The target is an IprA winged helix-turn-helix domain-containing protein: MNTKITTMETMGGKFVQACKPTSDIEKIIKEIAPFGTVFQANKGEILRYRSGKNRVCYLLHQGSVTLNRRGDGMVLNSERAMFVLGVSNQFSQAENLYIRINENAIMTRLPLERFNLLIESLGLWESLCKLLIYTASRVYEHCTLISQMSSFEIIRFHLQELMNESERIRNNITAANYIQSRTYLSRSGIMRILAELRDAGYIELNRGVLVAINELPLKF

The starting design is a minibinder of 67 residues: MSEALKQVEEFAERYKDDDSKEFKKFVKALKEAAKKADKGGKARKAFLKALKQLEKYLEENGLELYN

Modelled complex:
Amino acid sequence: MNTKITTMETMGGKFVQACKPTSDIEKIIKEIAPFGTVFQANKGEILRYRSGKNRVCYLLHQGSVTLNRRGDGMVLNSERAMFVLGVSNQFSQAENLYIRINENAIMTRLPLERFNLLIESLGLWESLCKLLIYTASRVYEHCTLISQMSSFEIIRFHLQELMNESERIRNNITAANYIQSRTYLSRSGIMRILAELRDAGYIELNRGVLVAINELPLKF
Amino acid sequence: MSEALKQVEEFAERYKDDDSKEFKKFVKALKEAAKKADKGGKARKAFLKALKQLEKYLEENGLELYN
Repeated sequence: MNTKITTMETMGGKFVQACKPTSDIEKIIKEIAPFGTVFQANKGEILRYRSGKNRVCYLLHQGSVTLNRRGDGMVLNSERAMFVLGVSNQFSQAENLYIRINENAIMTRLPLERFNLLIESLGLWESLCKLLIYTASRVYEHCTLISQMSSFEIIRFHLQELMNESERIRNNITAANYIQSRTYLSRSGIMRILAELRDAGYIELNRGVLVAINELPLKF
Repeated sequence: MSEALKQVEEFAERYKDDDSKEFKKFVKALKEAAKKADKGGKARKAFLKALKQLEKYLEENGLELYN
């Protein structure tokens, strides 16, 4: 049995993020984009998975988005171009999520039914399966954060996620705001742990913005 | 073995300690979809079944699908 490249362990273990299937996503977008409608979307705009009665999906060519929970607006996920949106929830009638444009974007919109037909006719099922595996891994990471991780472990995860954001995003949001928008943690609890990590030299903050991660311990 | 099937097997091993019935059903359906996709055949039915199982798993845990 080969050792997995990506590993997630319970309690005190090393957390390794899901591997995005970039080449498969690019292949899907290249093949399918000619059959949809291209448009531009500005930061702050909201997109939904439904247009009228029809489910729609989006191909993200450029920019970035957050996926937000309806009701309280909690950010459940962030994705940068390239990516495919709206294809994992095909059977649900509940639109509990919406897409917020995080960085100005160029996108293609098309009916979900057309997307599925194109996947079949162009022989893209393996690539779409890899995207579903990625999506499931991201969801499972979220479940683990909610149920199994200490406040520090949750903050550690999101600091690493923040360093993977574009430099523009990273430089224009405080670490506390980034973490608070993605978790159930109190702001005061977040601020305390961030200050302790900074004072211990594990991270560098400039006016609350994460500048560097020097070395994050597994426990703190 | 296809890359997708290898990735499903790695996913299943990574979370092998999850005993929930709905997670096991999801993993089983996802393996079936990956196998059919590898053969170049009609994978639509198997893929949609995997999506349905994922949605059931998320509902049982009070979670929302996102991508």

The binder's three helices cover a helical stretch of the target that presents nonpolar W125, L132, I133, A136 and Y140 beside charged E126 and K130. Helix 3 also meets the target loop around F91, and the binder's tail reaches neighbouring strands. All structures and outcomes here come from computer models and their interface scores, not from laboratory measurement.

## Mutant 1: positions 7 and 43

With Q to Y at position 7 and A to L at position 43, computed binding goes down sharply. Originally, Q7 in helix 1 lies against target K130 and I133, and loop residue A43 against target W125. The mutant cannot be placed reliably; crowding at either position is a possible cause.

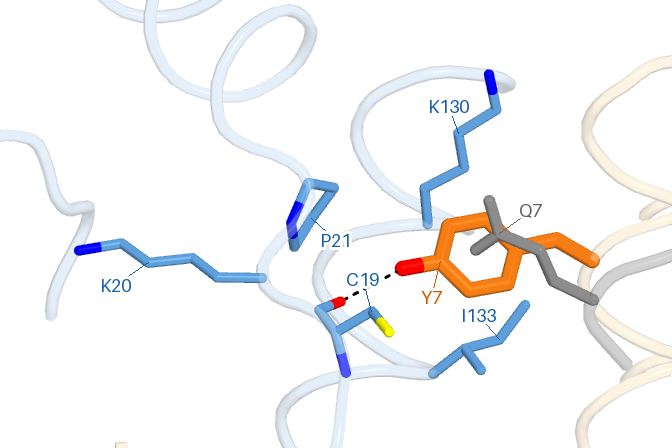
Q to Y at position 7, with the old side chain gray, the new one orange, and target residues including K130 and I133 blue. Dashes in these pictures mark polar contacts in a single prediction; the description keeps to bonds found in a majority of the models.

## Mutant 2: positions 44 and 64

Combining R to W at position 44 with E to H at position 64 is inferior by the score. In helix 3, W44 keeps target W125 and adds N116, while H64 in the tail still touches target L97. A few contacts vanish elsewhere, but none clearly explains the decline.

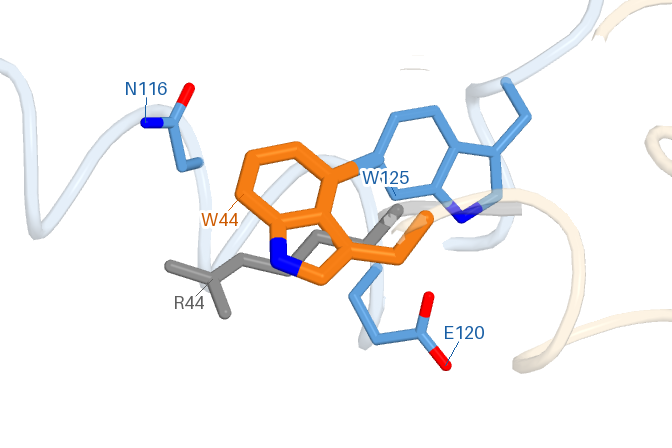
R to W at position 44, beside target N116, E120 and W125.

## Mutant 3: position 38

Computed binding goes up with D to S at position 38. The aspartate, in helix 2, sits near the likewise negative target E126, which the small, neutral serine only grazes. Relief of repulsion is the likely benefit, and this mutant becomes the running best.

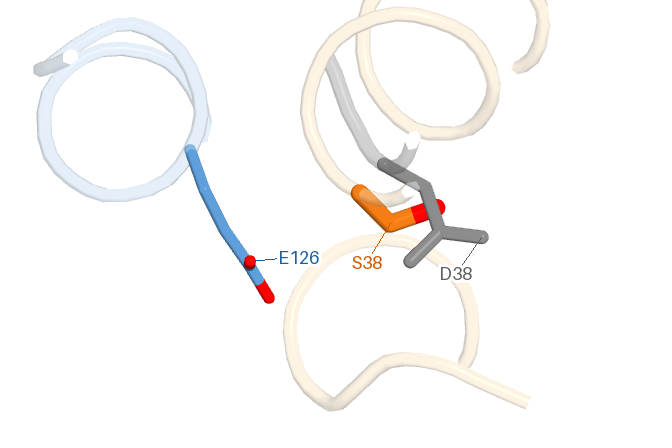
D to S at position 38, beside target E126.

## Mutant 4: positions 15 and 48

Y to F at position 15, together with L to F at position 48, is superior by the score. F15 in helix 1 stays against target Y140. In helix 3, L48 touches only target F91, whereas F48 also reaches Q90, N116 and W125. The broad ring may fill this space better, although neither edit is tested alone. Both are carried forward.

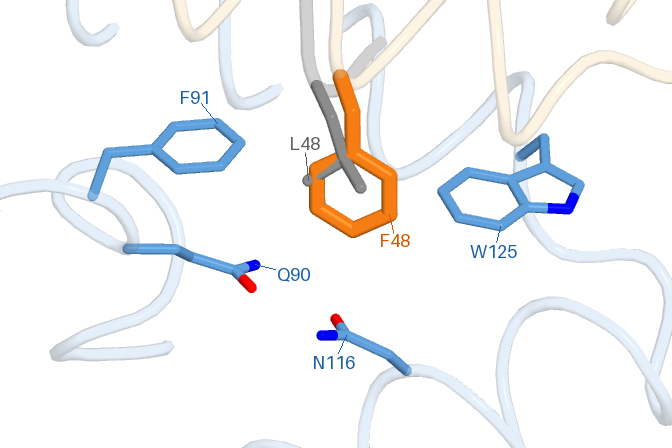
L to F at position 48, among target Q90, F91, N116 and W125.

## Mutant 5: position 57

Y to F at position 57 leaves computed binding about level. This helix 3 ring keeps target Y140 and gains C143, but the binder shifts and its tail loses contacts, perhaps cancelling any benefit. The running best retains Y57.

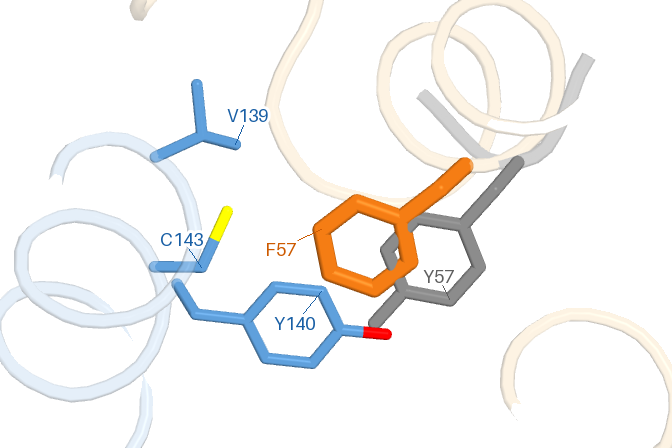
Y to F at position 57, near target V139, Y140 and C143.

## Mutant 6: positions 30 and 48

The score scarcely moves with L to F at position 30 and F to Y at position 48. F30 in helix 2 covers target L132 and I133, as leucine does. Y48 hydrogen-bonds to target N116 but gives up Q90 and W125. Both rings appear tolerated, and neither is kept.

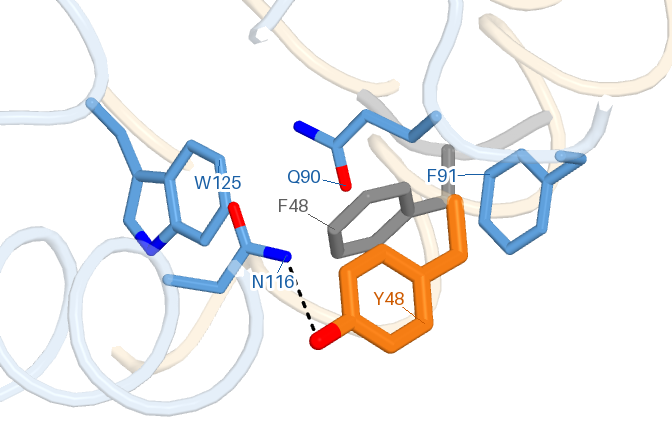
F to Y at position 48, among target Q90, F91, N116 and W125.

## Mutant 7: positions 11 and 65

F to L at position 11, paired with L to F at position 65, roughly ties the running best by the score. L11 in helix 1 holds target A136 and S137 but loses Y140. Tail residue 65 trades target S88, N89 and T135 for N77, R138 and V139. The edits may be neutral or offsetting, and both are dropped.

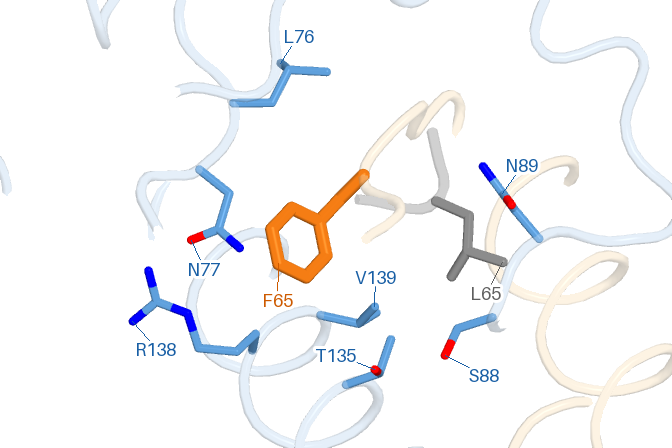
L to F at position 65, with target residues including N77, S88, R138 and V139.

## Mutant 8: positions 30 and 47

L to K at position 30 with F to W at position 47 is far inferior by the score. In the running best, L30 touches target L132 and I133, and F47 in helix 3 nestles among target W125, L128, C129 and L132. No dependable complex emerges, plausibly because of a buried charge, an oversized ring, or both.

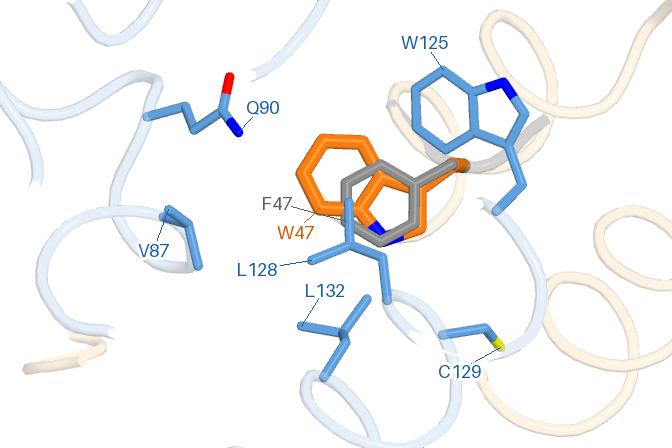
F to W at position 47, among target W125, L128, C129 and L132.

## Mutant 9: position 11

On changing F to I at position 11, computed binding goes down steeply. Phenylalanine spans target A136, S137 and Y140, while isoleucine meets only I133. Since leucine is tolerated in mutant 7, albeit with a second edit, isoleucine's branching next to the backbone may matter more than the missing ring.

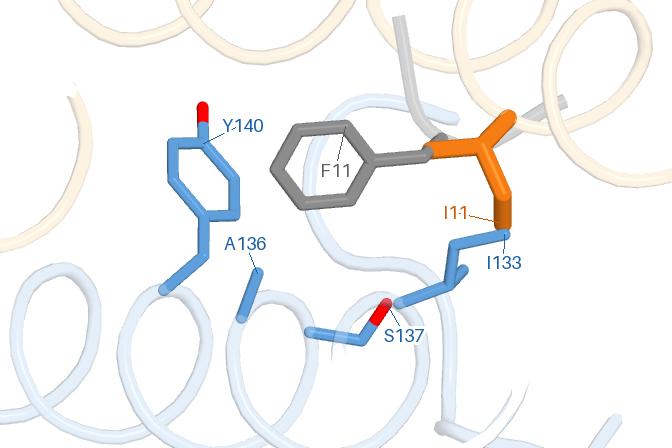
F to I at position 11, facing target I133, A136, S137 and Y140.

## Mutant 10: positions 11 and 47

F to W at position 11 plus F to L at position 47 sends computed binding far down. Both residues keep their partners, and W11 adds a hydrogen bond to target S137, so local contacts do not explain the fall. Elsewhere, binder F48 leaves target W125, and binder N67 loses hydrogen bonds to target V84 and V87.

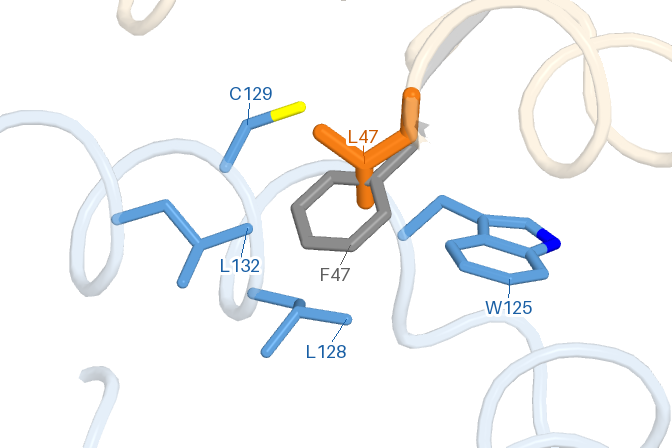
F to L at position 47, among target W125, L128, C129 and L132.

## Mutant 11: position 67

Computed binding holds roughly steady with N to L at position 67. The terminal asparagine hydrogen-bonds to the target backbone at V84 and G86 through S88. Leucine's side chain cannot, and rests instead on target E79 and F83, which may compensate. The edit is not retained.

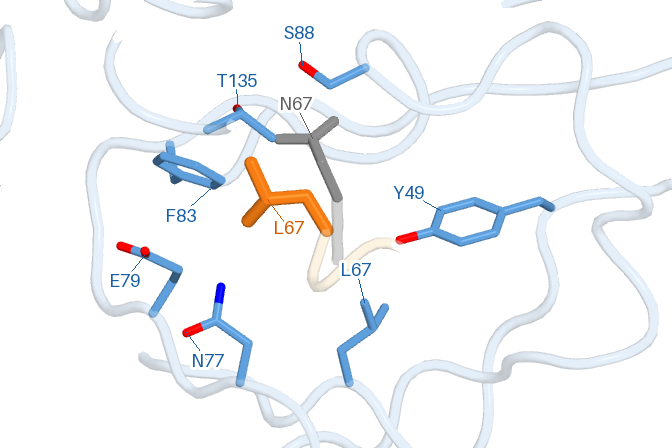
N to L at position 67, with target residues including Y49, E79, F83 and S88.

## Mutant 12: positions 14 and 34

The mutant carrying R to Y at position 14 and A to Q at position 34 is markedly inferior by the score. In helix 1, R14 forms a salt bridge with target E141; uncharged Y14 lies on target F15 instead. In helix 2, Q34 presses on target C129, which alanine only brushes. Lost charge pairing or added bulk could be responsible.

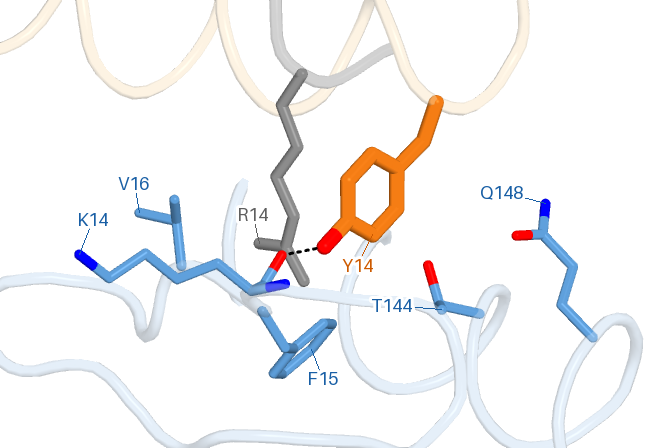
R to Y at position 14, with the old binder overlaid on the new pose, near target K14, F15 and V16.

## Mutant 13: position 66

Y to Q at position 66 makes little difference to computed binding. The tail tyrosine touches target L67, L76, N77 and V139 and hydrogen-bonds to H142, whereas glutamine merely skims R69. These contacts seem to contribute less than their extent suggests. The running best keeps Y66.

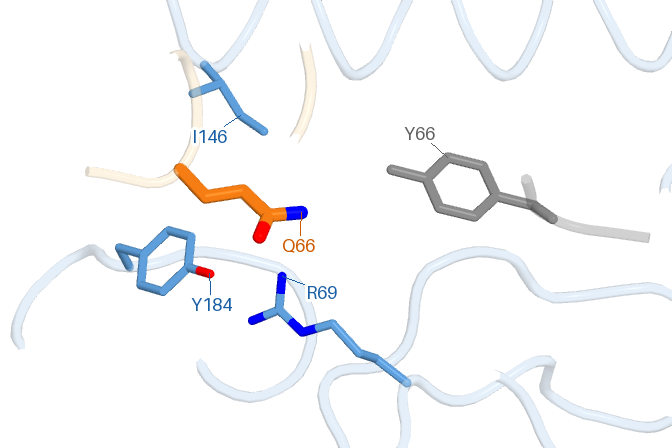
Y to Q at position 66, with the old binder overlaid on the new pose, near target R69, I146 and Y184.

## Mutant 14: position 33

After A to K at position 33, computed binding goes down greatly. The alanine in helix 2 lies just within reach of target C129, and the lysine mutant has no trustworthy placement. There is probably too little room for a long, charged side chain.

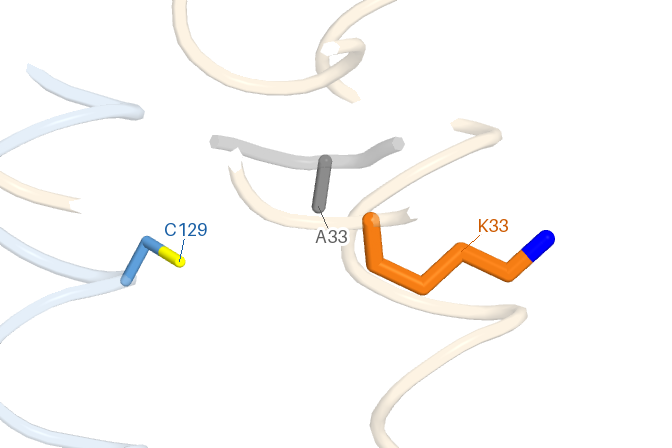
A to K at position 33, beside target C129.

## Mutant 15: positions 15 and 47

F to A at position 15 with F to R at position 47 proves far inferior by the score. One edit removes a ring from target Y140, and the other brings charge to the nonpolar patch around target L128 and L132. Either could explain why the modelled complex becomes unreliable.

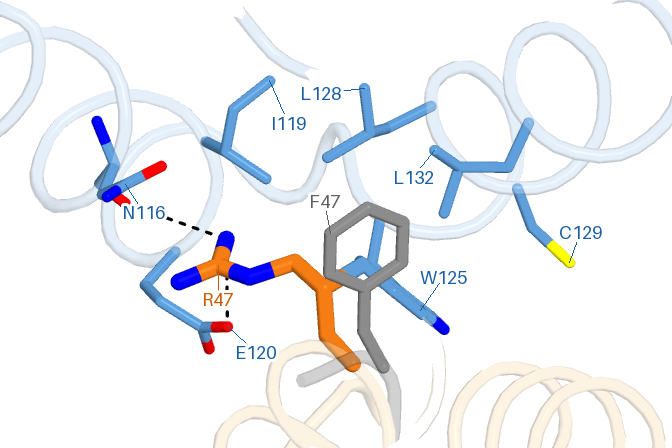
F to R at position 47, with target residues including W125, L128, C129 and L132.

## Mutant 16: position 4

With A to V at position 4, computed binding goes up, and the edit is kept. Like alanine, this helix 1 valine touches target E126 and K130, perhaps fitting their aliphatic stems more closely. Small gains and losses occur elsewhere, so the contacts do not settle the cause.

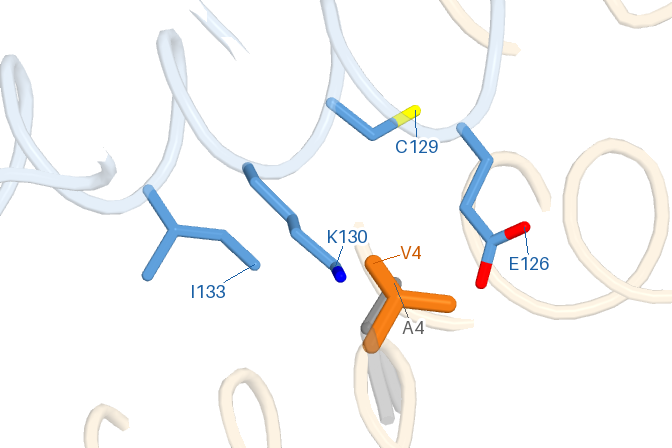
A to V at position 4, near target E126, C129, K130 and I133.

## The resulting design

The overall best is mutant 16: MSEVLKQVEEFAERFKDDDSKEFKKFVKALKEAAKKASKGGKARKAFFKALKQLEKYLEENGLELYN

It differs from the start by V4, F15, S38 and F48, and is far superior to it by the score.

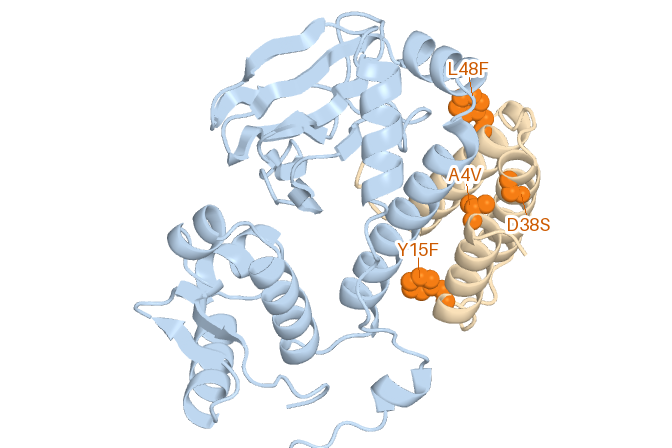
The whole final complex, with the target pale blue, the binder pale orange and the side chains that differ from the start as orange spheres.

The predictions favor a nonpolar binder face along the target's helical stretch: F47 among target W125, L128, C129 and L132, leucine or phenylalanine at binder position 30, and F11 and F15 against target Y140. An aromatic residue at binder position 48 appears to suit the space between target F91 and N116. At the rim, they favor valine at position 4, a small neutral residue at 38 opposite target E126, and probably R14 paired with target E141.

They disfavor aspartate at binder position 38, isoleucine at 11 and lysine at 33. Paired edits also caution, less directly, against replacing F47, placing charge at 30, or enlarging residues 7, 34 and 43. Binder positions 65 to 67 look more permissive, accepting quite different side chains with little change in predicted binding.